Client: The target is calmodulin isoform X1 from Obtectomera.

Target sequence: MVVTTADQLTEEQIAEFKEAFSLFDKDGDGTITTKELGTVMRSLGQNPTEAELQDMINEVDADGNGTIDFPEFLTMMARKMKDTDSEEEIREAFRVFDKDGNGFISAAELRHVMTNLGEKLTDEEVDEMIREADIDGDGQVNYEEFVTMMTSK

Starting minibinder: SYMPKWVRLFMMAEVPIYVERWRKLEKEEEENEGDEEKIKEIKKEMRELFRRFMPNLSYLLVLERRLRQ

This is the structural model for those sequences.
Amino acid sequence: MVVTTADQLTEEQIAEFKEAFSLFDKDGDGTITTKELGTVMRSLGQNPTEAELQDMINEVDADGNGTIDFPEFLTMMARKMKDTDSEEEIREAFRVFDKDGNGFISAAELRHVMTNLGEKLTDEEVDEMIREADIDGDGQVNYEEFVTMMTSK
Amino acid sequence: SYMPKWVRLFMMAEVPIYVERWRKLEKEEEENEGDEEKIKEIKKEMRELFRRFMPNLSYLLVLERRLRQ
Repeated sequence: MVVTTADQLTEEQIAEFKEAFSLFDKDGDGTITTKELGTVMRSLGQNPTEAELQDMINEVDADGNGTIDFPEFLTMMARKMKDTDSEEEIREAFRVFDKDGNGFISAAELRHVMTNLGEKLTDEEVDEMIREADIDGDGQVNYEEFVTMMTSK
Repeated sequence: SYMPKWVRLFMMAEVPIYVERWRKLEKEEEENEGDEEKIKEIKKEMRELFRRFMPNLSYLLVLERRLRQ
């Protein structure tokens, strides 16, 4: 069981989360604003409205100032260490790859999803990714085992 | 090793799924205007959704930077 609050974090974990915070807080003013959240989401191909961004931040903004400060960010990052929620999110994403729902991902399915996400990997790179994840050597990826591996470490 | 690229791809796929769910919840909130109990349930779900999304987005950014190196 992983039940974590910010008070239970090591100094190394805090330093890692500060690194992550700095990738949002490019101005270095100690907060994440709707502008910074929006910039990140747009870099990932999304186009949230200002109202949507404000509503998102408002859900976690305990002091009501319209931003996320580092203590609030750290609290959210500490919750991520709950393995069950993380595993379910990875499973949901894997279902995007496994369109016929058979529990396996083929190289063709991987290539299709990469195209939809705008990833440009060579056929050789795709084949190597499949080979690395293909535990039983059948040319496909058993995503249940893959999800378990990713969440157990 | 290609495991970091696998992780990145799966986390990238979560971003549009999150946006779709957020927008669906906002539509449900709008459709249930005036029903205080239903609105509280929807807002709780939206809060939990964002609390899960923000750490995933943060890890994705760190992973992207590391893969560029």

Consultant: Every structure and binding outcome discussed here is computed, not measured.

Client: Should K5L/W6F bind worse than the starting design, our baseline?

Consultant: Yes, it is predicted to bind far worse. In the baseline, binder Lys5 forms a salt bridge with target Glu125, while binder Trp6 sits among target Leu110, Ile130, Val141 and Phe146 and hydrogen-bonds to the Met129 backbone. Neither replacement can make those polar bonds, but the variant has no reliable pose to inspect.

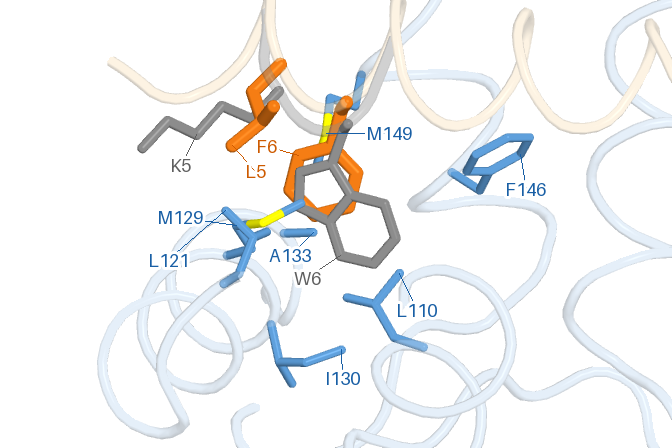
K5L/W6F near target Leu110, Met129 and Phe146, with old side chains gray, new ones orange and target residues blue. In every panel, a dashed line is a polar contact in that particular model; only those that persist from model to model count as bonds in the text.

Client: How would you characterise E14L/P55A/Y59E?

Consultant: Unfavourable: predicted binding suffers. The binder adopts a different pose. Its position 14 moves from the fringe of target Ile90 to Phe17 and Ala20, its Ala55 meets target Met150, and its Glu59 pairs with target Lys80. That rearrangement obscures each mutation's role.

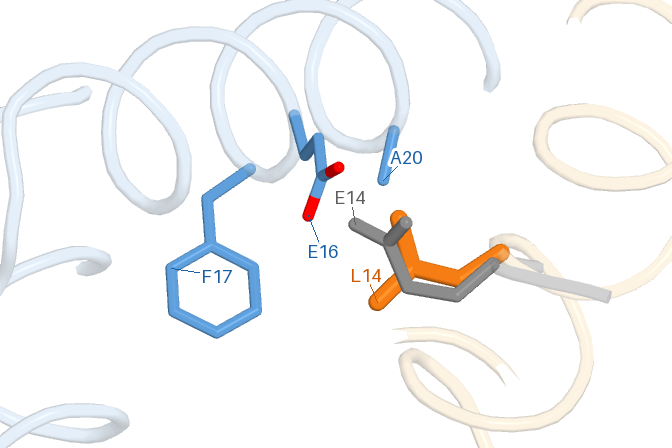
E14L beside target Glu16, Phe17 and Ala20, with the old binder laid onto the new pose.

Client: Does R47Y/P55I/Y59E make the binder less effective?

Consultant: No, it should be about equally effective, and the baseline stays. Binder Tyr47 trades a salt bridge with target Glu59 for packing against Val60, binder Ile55 keeps only target Met77, and binder Glu59 finds no steady partner. The old contacts may be dispensable, or offset by the new ones.

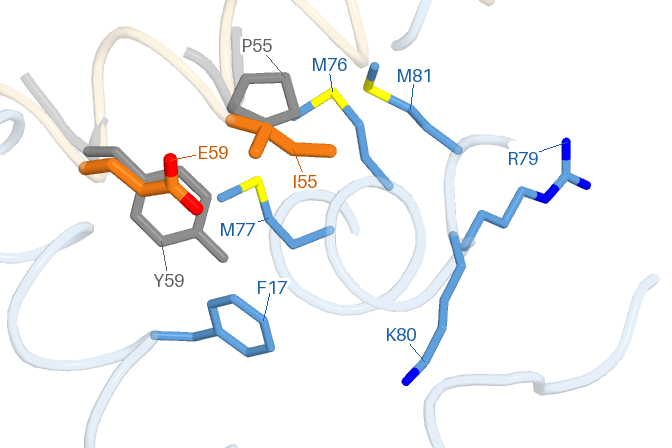
P55I/Y59E with target Phe17, Met76, Met77 and Lys80.

Client: Say we introduce R8N/F10K. Gain, loss or no real change?

Consultant: A predicted loss. Binder Asn8 gives up the salt bridge to target Glu119. Binder Phe10 lies against target Phe94, Phe97, Phe146 and Met150, whereas lysine retains only Met150. A charge probably suits that oily patch poorly.

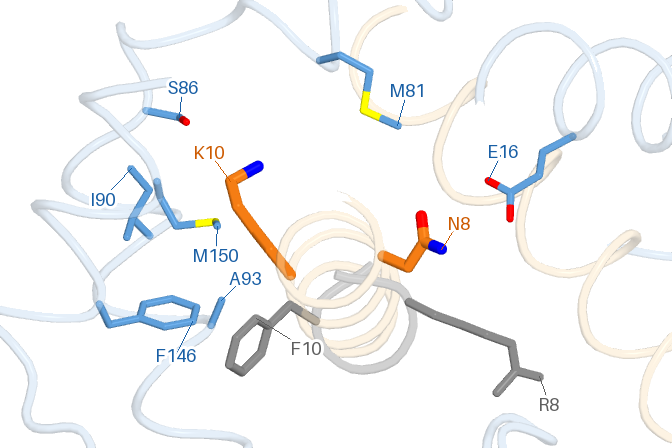
R8N/F10K with target Glu16, Phe146 and Met150.

Client: How does W6F/Y59F compare with the baseline?

Consultant: It is expected to underperform badly. No dependable pose emerges, so the fate of binder Tyr59's contacts with target Phe17 and Met77 is unknown. Both W6F variants fare alike, suggesting that phenylalanine underfills the tryptophan pocket, though neither isolates it.

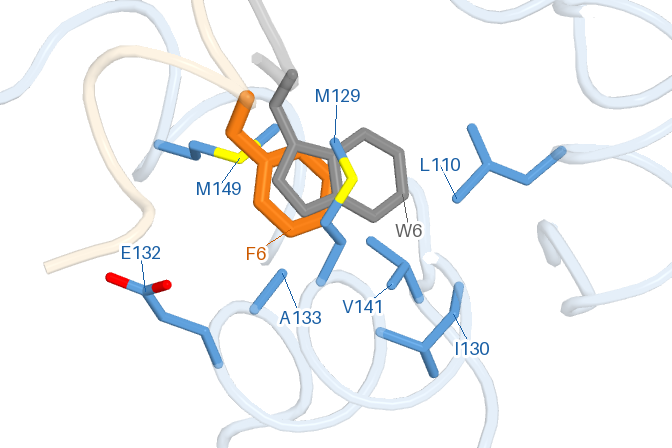
W6F with target Leu110, Met129, Ile130 and Val141.

Client: Should F50V/S58F/V62M bind worse than the baseline?

Consultant: Yes, worse in the prediction. Binder Phe58 and Met62 reach more of the target, including Phe24 and Phe17 respectively, but binder Val50 loses target Leu37 and Ile68. Extra bulk elsewhere may not compensate for removing a well-buried ring.

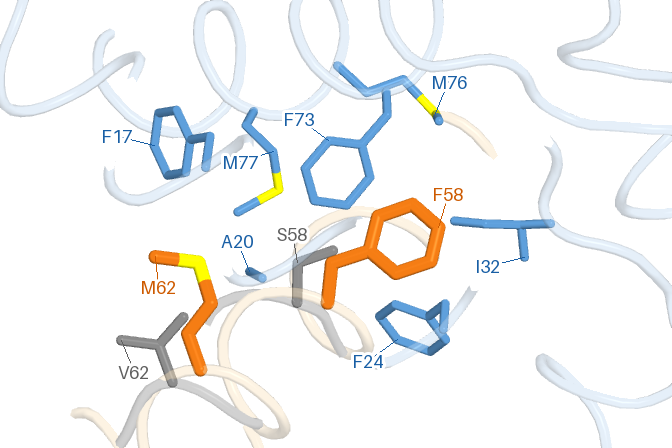
S58F/V62M with target Phe17, Ala20, Phe24 and Phe73.

Client: What is the effect of S1Y/W6M?

Consultant: Very unfavourable: computed binding drops sharply. The mutations remove binder Ser1, which hydrogen-bonds to target Glu132, and binder Trp6, leaving no trustworthy pose. Methionine is hydrophobic, but plausibly misses tryptophan's broad ring and its hydrogen-bond donor.

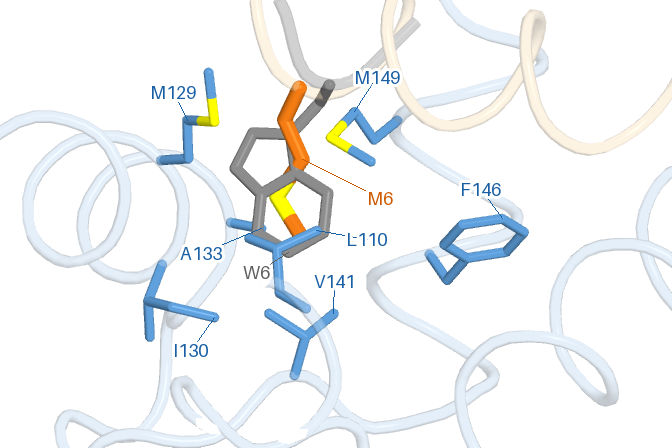
W6M with target Leu110, Met129, Val141 and Phe146.

Client: Does F10Y/R66K render the binder less effective?

Consultant: No, it is predicted to be more effective, and becomes the baseline. Binder Tyr10 keeps target Phe146 and Met150, exchanges Phe94 and Phe97 for Ile90 and Ala93, and hydrogen-bonds to Asp85. Binder Lys66 loses the salt bridge to target Glu19. A ring with a polar tip seems the likelier benefit, but the mutations come together.

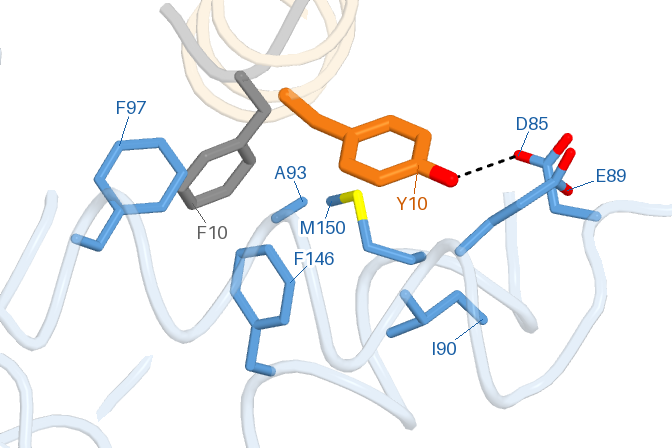
F10Y with target Asp85, Ile90, Ala93 and Phe146.

Client: Suppose we make K5L/Y10F. Gain, loss or no real change?

Consultant: A large predicted loss. Binder Leu5 still touches target Met129 but cannot pair with Glu125, and binder Phe10 keeps its hydrophobic neighbours but loses target Asp85. With packing mostly preserved, the two missing polar bonds are a plausible cause.

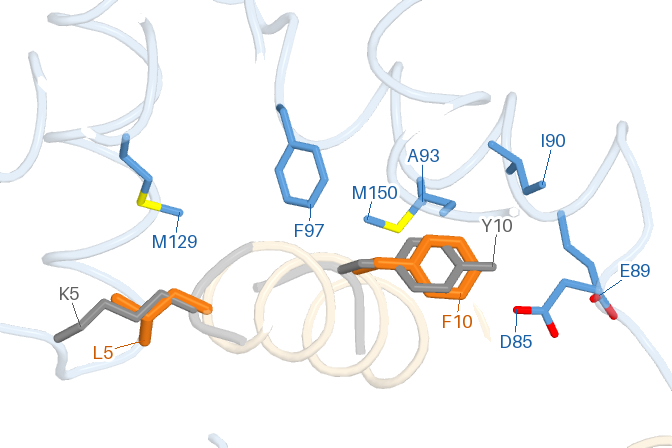
K5L/Y10F with target Asp85, Ile90, Met129 and Met150.

Client: Evaluate Y10M/Y18F/Y59F against the baseline.

Consultant: It is expected to fall far short. Binder Met10 loses target Asp85, Ile90 and Phe146, and binder Phe18 loses target Met41. Binder Phe59 keeps its partners and adds target Lys80, so thinner packing along the binder's first helix may be responsible.

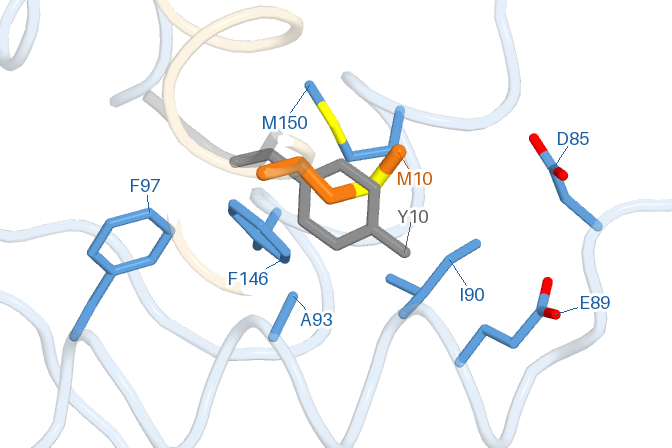
Y10M with target Asp85, Ala93, Phe146 and Met150.

Client: Would K5L/Y10F/P16F bind worse than the baseline?

Consultant: No, predicted binding is about the same, so the baseline stands. The pose shifts: binder position 16 moves from target Leu117 to Val96, and binder Leu5 adds target Glu119 and Leu121, while the bond to Asp85 is again absent. Only P16F separates this from K5L/Y10F, so it appears to compensate in that background, perhaps by reseating the helix.

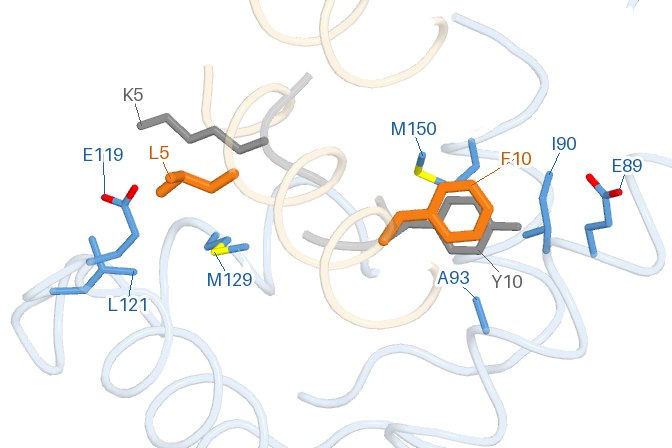
K5L/Y10F with target Ile90, Glu119, Leu121 and Met129.

Client: Characterise the effect of Y2P/R52I.

Consultant: Strongly unfavourable for modelled binding. Binder Tyr2 rests against target Glu128 and Met129 and makes a backbone hydrogen bond with Glu132; proline, which has no backbone NH, only grazes Glu132. Binder Ile52 also forfeits the salt bridge to target Glu89. Either loss could matter.

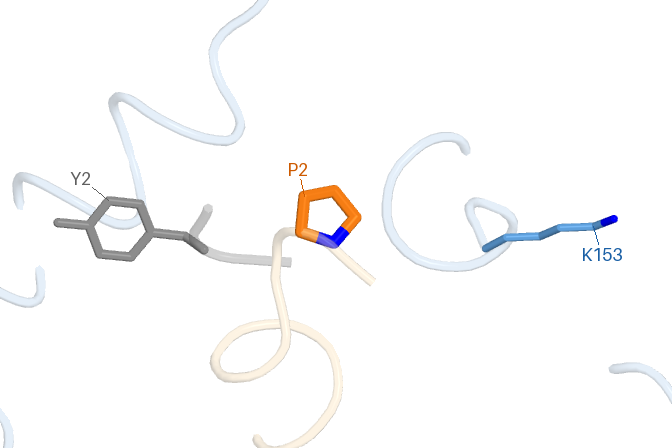
Y2P with target Lys153, the old binder laid onto the new pose.

Client: Is the binder less effective with M3Y/V19T/L61V?

Consultant: Yes, far less, by prediction. Binder Tyr3 loses the backbone hydrogen bond to target Glu132, and binder Tyr59 leaves target Phe17 and Met77. Yet binder Thr19 gains a hydrogen bond to target Gln46 and binder Val61 keeps leucine's partners, so the contacts only partly explain the drop.

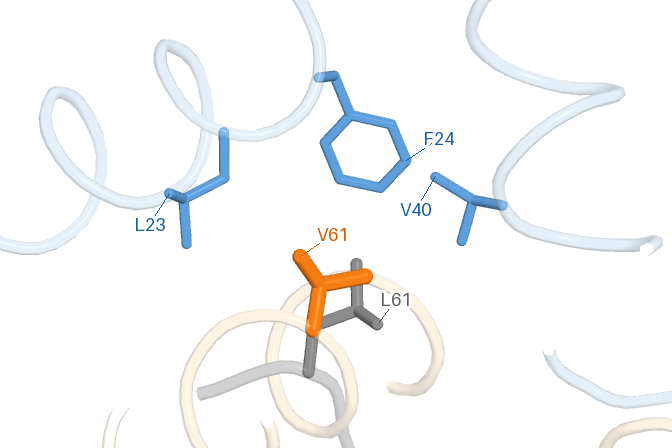
L61V with target Leu23, Phe24 and Val40.

Client: With N56Y/S58V, is there a gain, a loss or no real change?

Consultant: A large computed loss. Binder Tyr56 adds a hydrogen bond to target Asp85 and binder Val58 adds target Phe24, while binder Pro55 loses target Met76. These contacts do not account for the result, although crowding is possible.

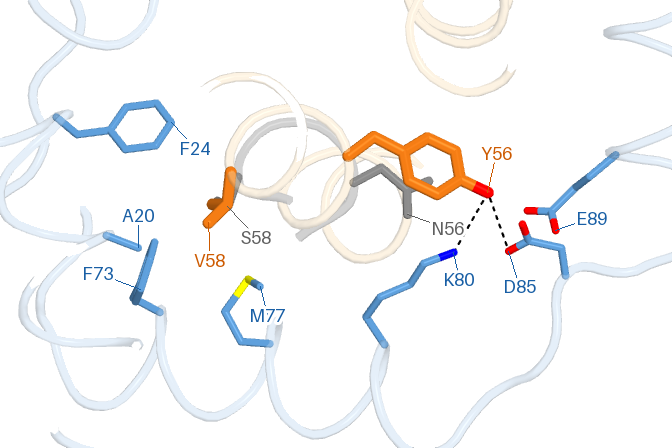
N56Y/S58V with target Phe24, Phe73, Lys80 and Asp85.

Client: How does K5V/Y10F/P55A measure against the baseline?

Consultant: It is predicted to do far worse. Its pose is uncertain, so new contacts cannot be read. Binder Val5 and Phe10 lack the groups that bond to target Glu125 and Asp85, echoing K5L/Y10F, and the contribution of P55A cannot be separated.

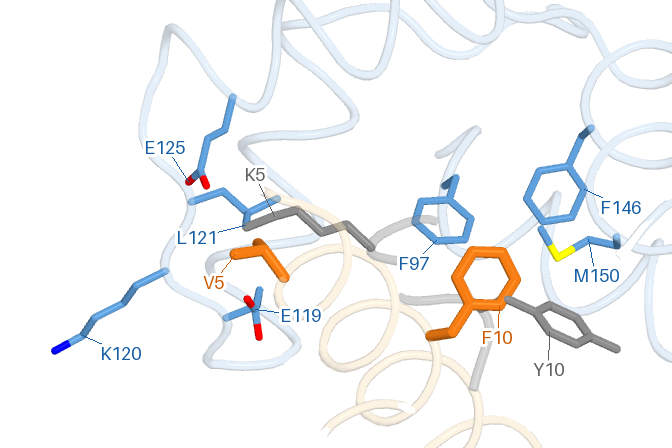
K5V/Y10F with target Glu125, Phe146 and Met150, the variant laid onto the baseline's pose.

Client: Should we expect Y10M/M54S/S58I to bind worse?

Consultant: Yes, expect much worse. Binder Met54 nestles among target Phe24, Ile32, Phe73 and Met76, whereas serine hardly reaches the target. In the shifted pose, binder Ile58 takes over several of those partners, and binder Met10 packs without a hydrogen bond. Losing the long hydrophobic side chain at 54 probably contributes.

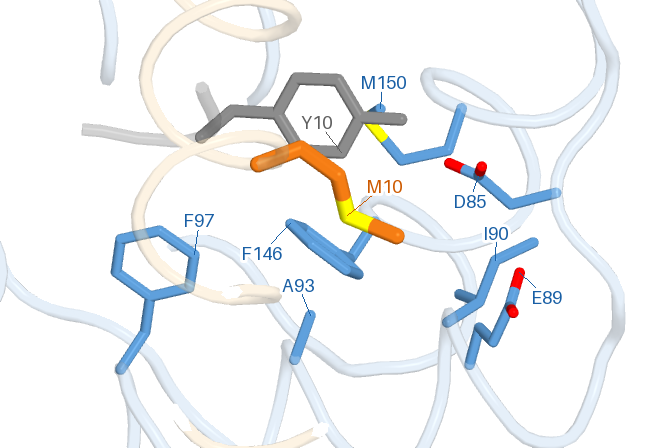
Y10M with target Asp85, Ile90, Phe146 and Met150.

Client: What effect does R21W/L61I/R65H have?

Consultant: A very unfavourable one on predicted binding. Binder Trp21 and His65 lose salt bridges to target Glu92 and Glu19 respectively, and binder Ile61 loses target Phe24. Long, positive arginines seem better matched to these acidic residues, though weakened packing may share the blame.

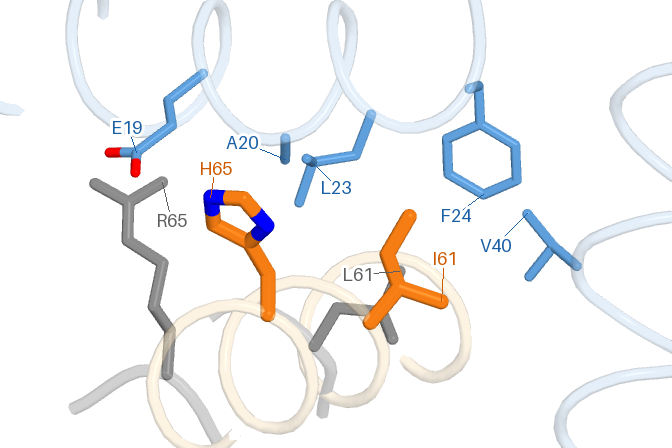
L61I/R65H with target Glu19, Leu23, Phe24 and Val40.

Client: Does K43N/N56Q leave the binder less effective?

Consultant: Yes, it is modelled as less effective. The shorter, neutral binder Asn43 loses the salt bridge to target Glu59, and binder Gln56 loses the hydrogen bond to target Lys80. Both charge and reach may matter here.

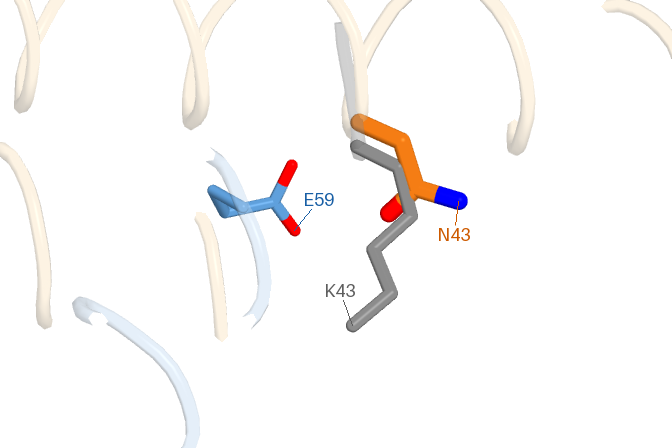
K43N with target Glu59.

Client: Say we build in M12K/P55A/Y59R. Gain, loss or no real change?

Consultant: A predicted gain, so these mutations join the baseline. Binder Lys12 keeps target Leu117, adds Leu44 and forms a salt bridge with Glu119, which binder Arg8 relinquishes. Lysine's hydrocarbon stem and charged tip plausibly suit this mixed surface, though no mutation is isolated. Binder Ala55 loses target Met76, and binder Arg59 only brushes target Lys80. Binder Tyr10 also loses its bond to target Asp85.

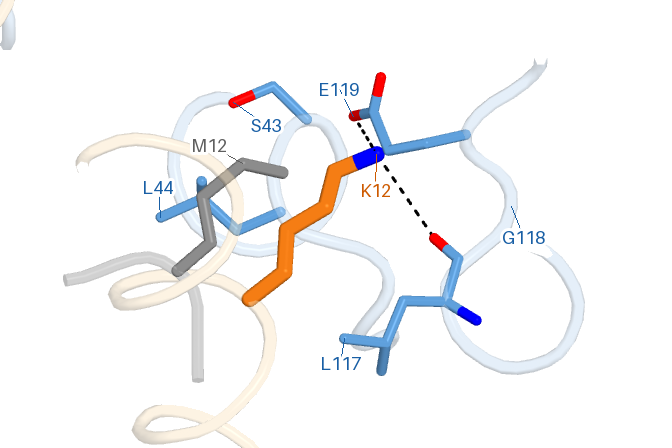
M12K with target Leu44, Leu117 and Glu119.

Client: Which design is best overall?

Consultant: The one carrying F10Y/M12K/P55A/Y59R/R66K. It is predicted to bind far better than the start, with a confidently modelled interface.

Its sequence: SYMPKWVRLYMKAEVPIYVERWRKLEKEEEENEGDEEKIKEIKKEMRELFRRFMANLSRLLVLERKLRQ

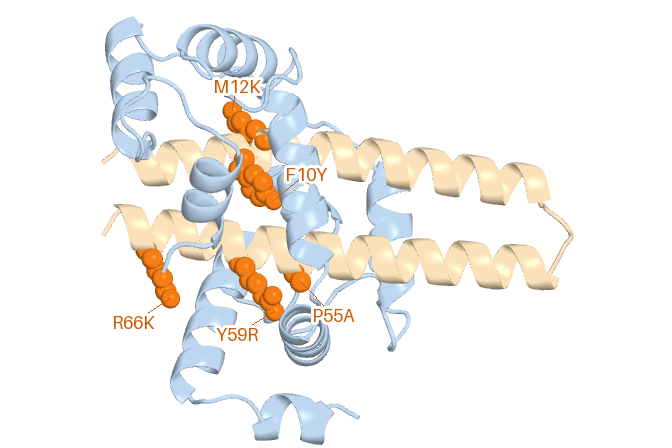
The whole final complex, with the target pale blue, the binder pale orange and side chains that differ from the start as orange spheres.

Client: What does this target want from a binder?

Consultant: The predictions favour large hydrophobic anchors on both binder helices. On the first, Trp6 fills the pocket around target Leu110, Met129 and Phe146, and every variant replacing it lacks a reliable pose. Binder position 10 does best with tyrosine, although its bond to target Asp85 appears dispensable. On the second helix, Phe50 and Met54 cover the patch around target Phe24, Leu37 and Ile68, supported by binder Leu61.

Around those anchors, they favour positive side chains facing target glutamates: binder Lys12, Arg21, Lys43, Arg52 and Arg65. They also favour keeping binder Tyr2, Lys5, Asn56 and the small Ser58, while positions 47, 55 and 59 seem more tolerant.

They argue against shrinking the anchors, putting a charge at position 10, proline at position 2, or adding bulk at 56 and 58 merely for more contacts. Because the mutations come in groups, these preferences for individual positions remain inferences.